# Fitting a helical minibinder to a Burkholderia immunity protein

How do you grip a surface that is both greasy and charged? This site on immunity protein 10 of a Burkholderia polymorphic toxin system mixes exposed aliphatic side chains and tyrosines with acidic groups, which are costly to pull away from water.

Target: MDFRFFANIVTYTFEDGVHIVGLADHDPPSSYVILQRGTEDDEQDEALGLDTYYMEVGEDGVAGYGGVASVSLQGEMLNIELSRDVAWPEGLALVTIVVCATDRLEHLKQGLTAIFASQAITLRLD

Starting 66-residue binder: MKRARRLEEMFDEYADWGKSETIYEARLDLLEQLLNNPKPIEEERKELEKMYEKYKKKYEEYLKSQ

Every structure and effect on binding here comes from computation, not experiment. Each mutant is one edit of the best binder design so far and is compared with it. Edits carry forward only where stated.

## I23W

Binder Ile23, in helix 2, rests against target Glu56 and Gly61. Does tryptophan weaken predicted binding?

Result: Yes, greatly. The mutant cannot be placed reliably, perhaps because the ring is too bulky here.

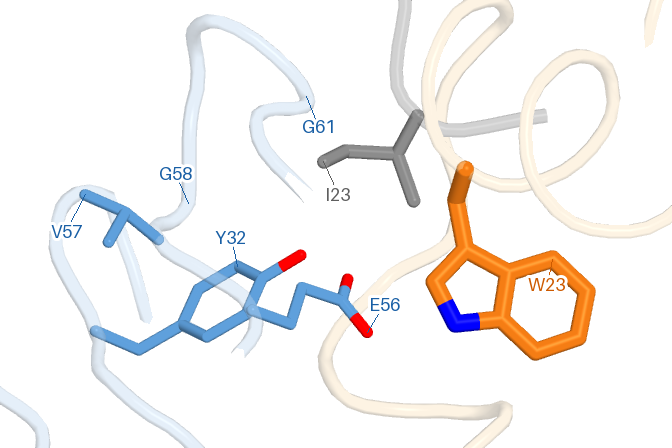
I23W beside target Glu56 and Gly61, with the old side chain gray, the new one orange and target residues blue. Each close-up shows one of several predicted models, with close polar atoms joined by dashes; the text counts only contacts that most of the models share.

## R3M

Binder Arg3, in helix 1, forms a salt bridge with target Asp45 and touches Leu50 and Tyr65. Is methionine a favorable change?

Result: Neutral, by prediction. Of those partners Met3 keeps only Leu50, while binder Met10 and Lys39 gain contacts that may offset the loss.

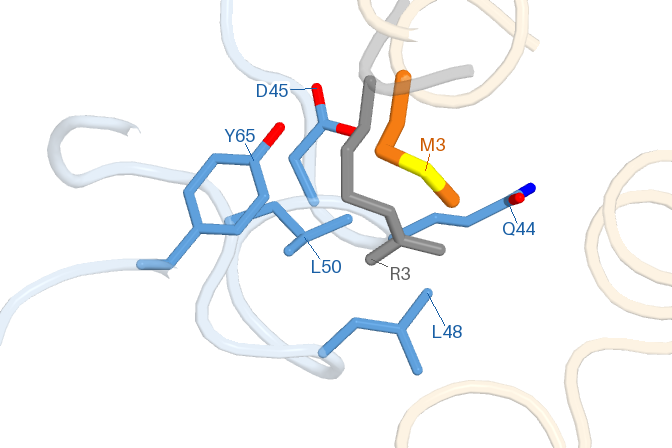
R3M near target Asp45, Leu50 and Tyr65.

## P38Y

Binder Pro38 sits in a loop, with no lasting target contact. Is the tyrosine mutant a stronger or weaker binder?

Result: Much weaker, as modelled, with no dependable placement. Contacts do not explain this.

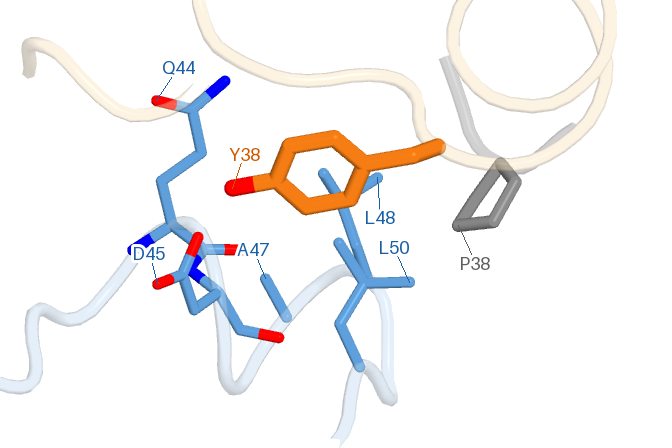
P38Y overlaid on the earlier pose, near target Ala47 and Leu48.

## L30K

Binder Leu30, in helix 2, lies against target Tyr54, Gly64 and Tyr65. If you ordered the lysine mutant, should you expect better or worse binding?

Result: Worse; predicted binding drops. The binding geometry becomes uncertain, plausibly because a charged group suits this aromatic patch poorly.

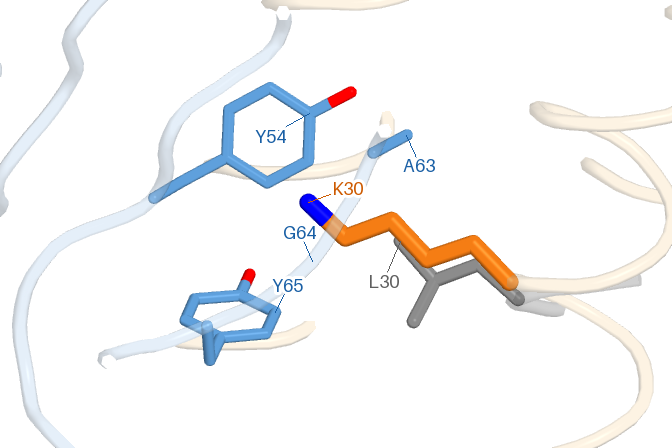
L30K overlaid on the earlier pose, near target Tyr54 and Tyr65.

## R6I

Binder Arg6, in helix 1, touches target Val18 and Gly38, pairs with Asp45 and makes a backbone hydrogen bond to Gln36. Does isoleucine weaken predicted binding?

Result: No, it is about equivalent. Ile6 keeps only the Val18 contact, and binder Lys2 loses its salt bridge to target Glu40. These charge pairs seem to contribute little net benefit.

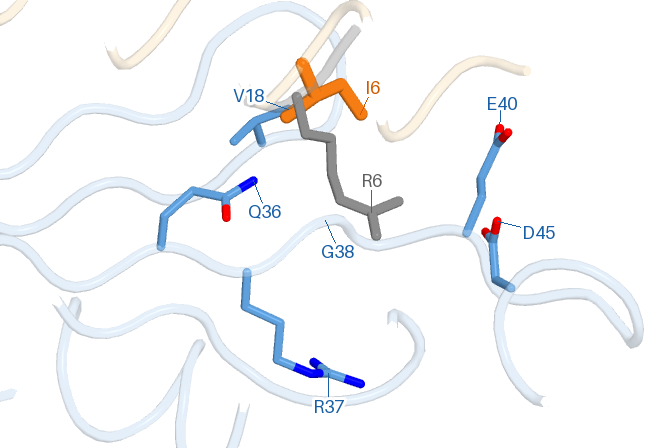
R6I near target Val18, Gln36 and Asp45.

## W17I

Binder Trp17, in helix 1, spreads across target Gly22, Leu23, Ala24, Pro29, Tyr32 and Ile34. Is isoleucine favorable here?

Result: No, it is predicted to be strongly unfavorable. No clear binding arrangement emerges; a small branched side chain probably cannot cover this broad surface.

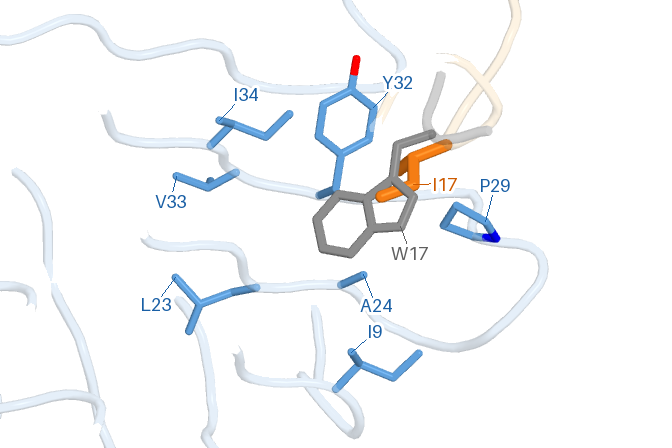
W17I near target Pro29, Tyr32 and Ile34.

## P38I

Isoleucine replaces binder Pro38, the loop residue without a steady target partner. Is this mutant stronger or weaker?

Result: Far weaker in the prediction, and its position on the target is unresolved. With tyrosine also faring badly, proline's constrained backbone may be shaping the loop.

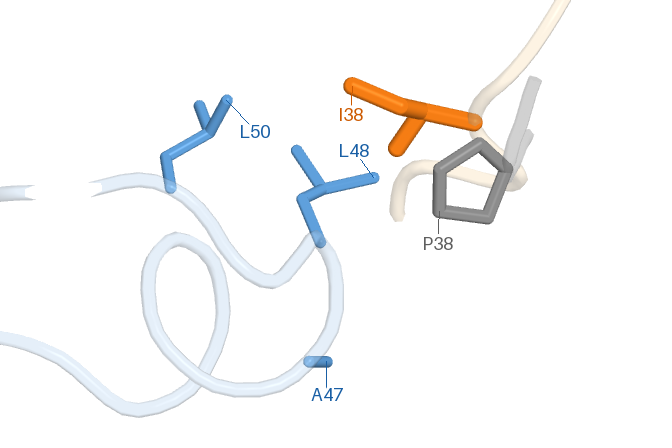
P38I overlaid on the earlier pose, near target Ala47, Leu48 and Leu50.

## A26Q

Binder Ala26, in helix 2, touches target Gly61. Would glutamine give you a better or worse binder?

Result: Neither; computed binding is about the same. Gln26 hydrogen-bonds to the backbone of target Gly61 and Ala63, and binder Arg3 engages target Gln44. However, binder Arg3 and Leu7 lose packing on target Tyr65 and Tyr54 respectively, which may cancel the gains.

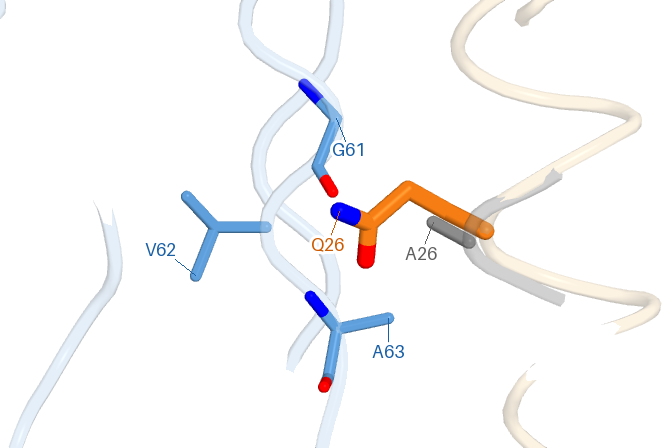
A26Q near target Gly61, Val62 and Ala63.

## W17H

Histidine replaces binder Trp17 on the patch around target Pro29, Tyr32 and Ile34. Does this make a weaker binder?

Result: Yes, a far weaker one by prediction, with no trustworthy pose. An aromatic ring is apparently not enough when it is smaller and more polar.

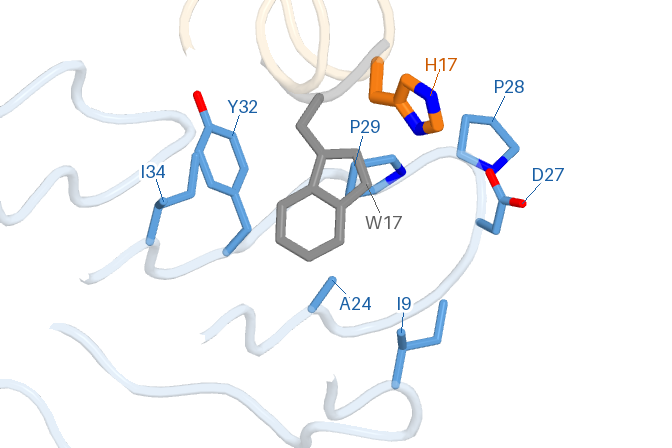
W17H near target Pro29, Tyr32 and Ile34.

## T22K

Binder Thr22, in helix 2, only grazes target Glu59, Asp60 and Gly61. Is lysine a favorable change?

Result: Yes, predicted binding improves, and T22K is kept. Lys22 touches the same residues just as lightly, so contacts do not explain the gain. Longer-range attraction to the acidic side chains might.

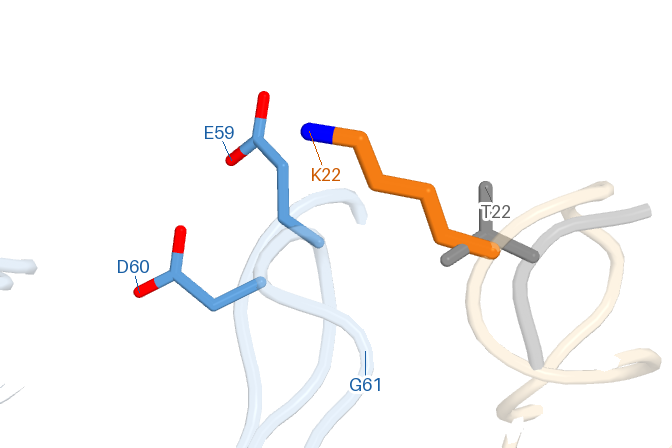
T22K near target Glu59, Asp60 and Gly61.

## W17M

Binder Trp17 covers its usual patch and now also makes a backbone hydrogen bond to target Tyr32. Is the methionine mutant stronger or weaker than the best design so far?

Result: Weaker, as computed. Met17 touches only target Pro29 and Tyr32. New contacts from binder Arg3 and Leu34 apparently cannot replace the large ring's coverage.

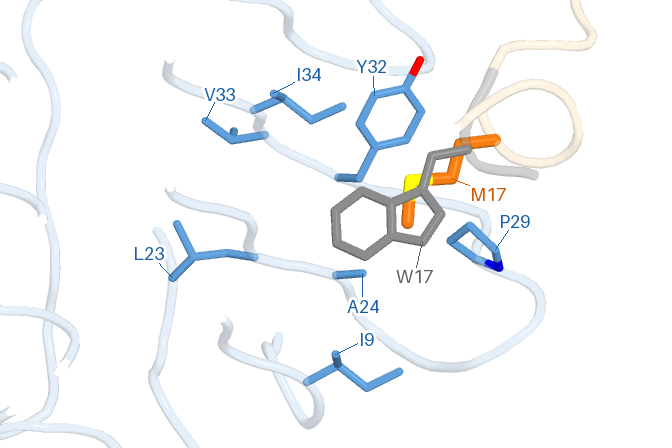
W17M near target Pro29, Tyr32 and Ile34.

## L30N

Asparagine replaces binder Leu30, which nestles against target Tyr54, Gly64 and Tyr65. Should you expect better or worse binding?

Result: Worse; modelled binding falls. Asn30 merely brushes those residues, and contacts shift elsewhere. Together with L30K, this suggests a need for nonpolar packing here.

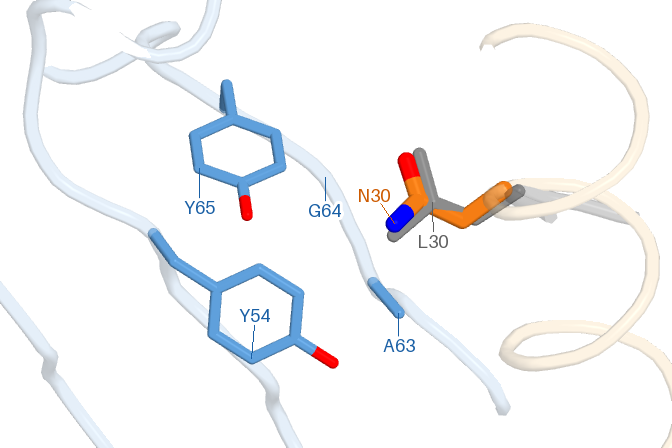
L30N near target Tyr54, Gly64 and Tyr65.

## L7I

Binder Leu7, in helix 1, leans on target Tyr54. Does its isomer, isoleucine, weaken predicted binding?

Result: Yes, it does. Ile7 loses Tyr54 and scarcely reaches target Tyr65, while binder Leu30 loses target Gly64. Branching closer to the backbone probably spoils the fit.

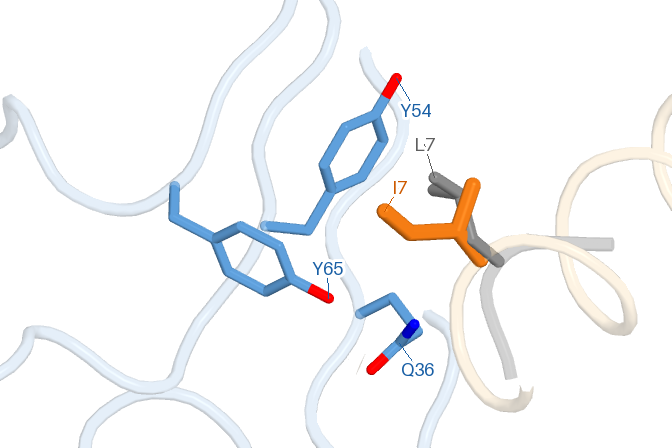
L7I near target Gln36, Tyr54 and Tyr65.

## F11W

Binder Phe11, in helix 1, makes glancing contact with target Tyr54 and Glu56. Is tryptophan favorable?

Result: Yes, predicted binding improves greatly, and F11W joins T22K. Trp11 packs against Tyr54 and hydrogen-bonds to it and Glu56, while binder Met10 gains target Gln36. The likely advantages are longer reach and a ring NH, which phenylalanine lacks.

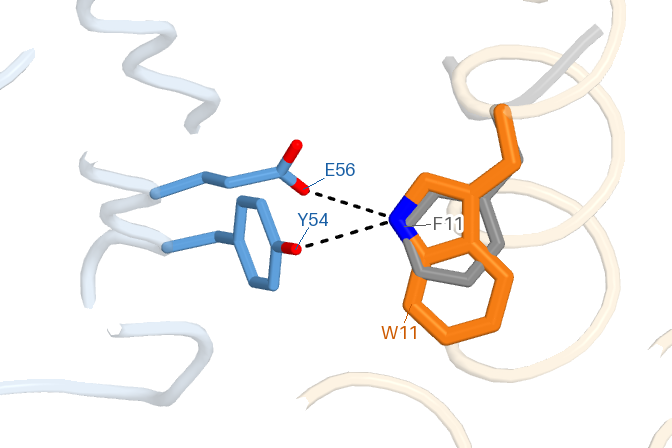
F11W near target Tyr54 and Glu56.

## L7G

Binder Leu7 now contacts both target Tyr54 and Tyr65. Is the glycine mutant stronger or weaker?

Result: Much weaker by prediction, with no reliable placement. Glycine removes the side chain that seems to fit these rings, and may also loosen the helix.

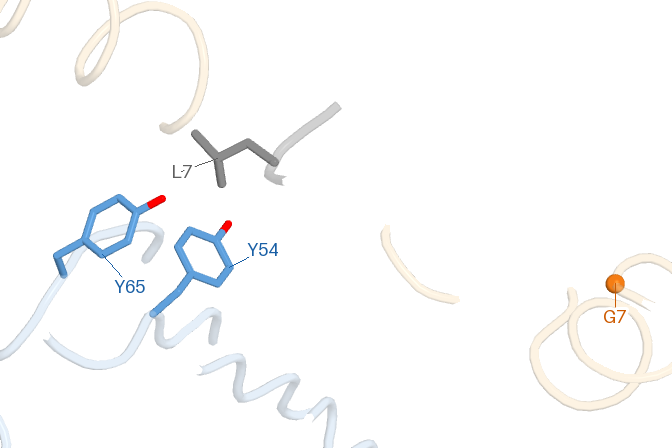
L7G overlaid on the earlier pose, near target Tyr54 and Tyr65.

## R3N

Binder Arg3 still pairs with target Asp45 and touches Leu50 and Tyr65. Would the asparagine mutant be a better or worse one to order?

Result: Better; predicted binding rises, and R3N is kept. Asn3 hydrogen-bonds to target Asp41 and the Leu50 backbone, and through its own backbone to Asp45. The backbones of binder Met1 and Lys2 also bond to target Asp42, and Lys2's to Asp45, though binder Arg6 loses its bond to target Gln36. Unlike methionine, a short polar residue may let the helix tip settle among these acids.

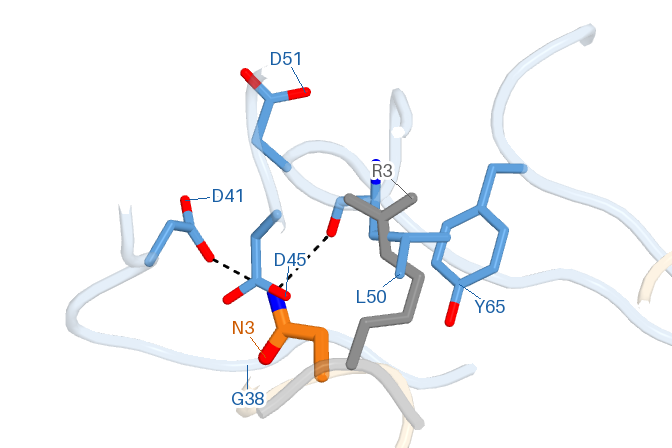
R3N near target Asp41, Asp45 and Leu50.

## W11F

Binder Trp11 hydrogen-bonds to target Tyr54 and Glu56 and rests on Tyr54. With Asn3 present, does returning to phenylalanine weaken predicted binding?

Result: Yes, so Trp11 stays. Phe11 hardly reaches either partner, supporting the idea that tryptophan's size and hydrogen bonding matter.

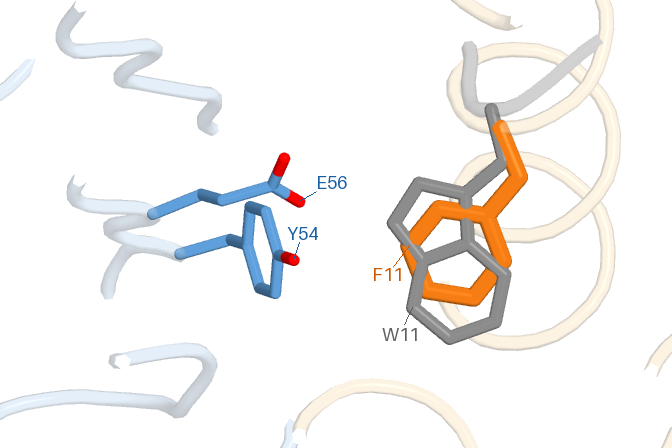
W11F near target Tyr54 and Glu56.

## E44S

Binder Glu44, in helix 3, lies against target Gln44. Is serine a favorable change?

Result: Yes, computed binding improves, and E44S is kept. Ser44 retains the contact and adds a hydrogen bond. Binder Ile41 also engages target Gln44, and binder Met1 bonds to target Asp45. A small, uncharged side chain probably allows a closer approach to this acidic region.

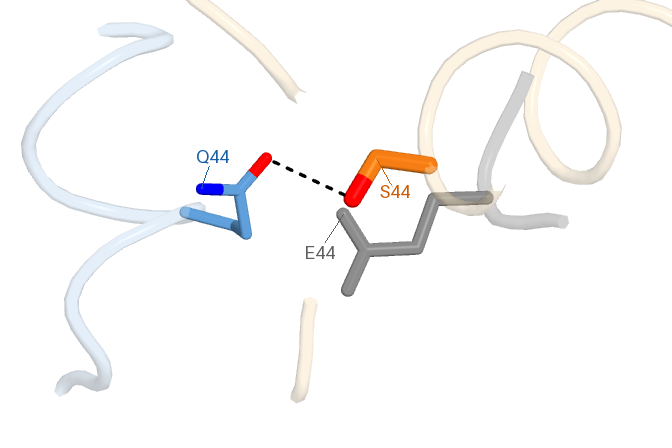
E44S beside target Gln44.

## T22K, F11W, R3N and E44S together

The best design overall carries these four edits and is predicted to bind far better than the start, with a confidently modelled interface.

Final binder: MKNARRLEEMWDEYADWGKSEKIYEARLDLLEQLLNNPKPIEESRKELEKMYEKYKKKYEEYLKSQ

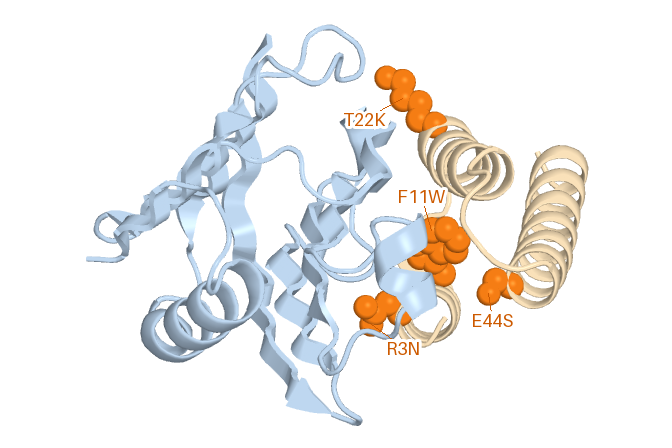
The final complex, with the target pale blue, the binder pale orange and side chains that differ from the start as orange spheres.

## What this target wants

The predictions favor a closely fitted hydrophobic core. Binder Trp17 covers the patch around target Tyr32, while binder Leu7 and Leu30 meet target Tyr54 and Tyr65. Binder Trp11 combines packing with hydrogen bonds to target Tyr54 and Glu56. Binder Met10, Tyr14 and Arg27 also line the interface, but their preferences are untested.

At the acidic edges, the predictions favor lysine at binder position 22 and short hydrogen-bonding side chains at 3 and 44. Salt bridges from binder positions 3 and 6 appear dispensable, and extra hydrogen bonds at 26 bring no net gain.

They disfavor shrinking either of these binder tryptophans, reshaping or removing the Leu7 side chain, making Leu30 polar, enlarging Ile23 to tryptophan, and replacing Pro38, even though it has no steady contact with the target.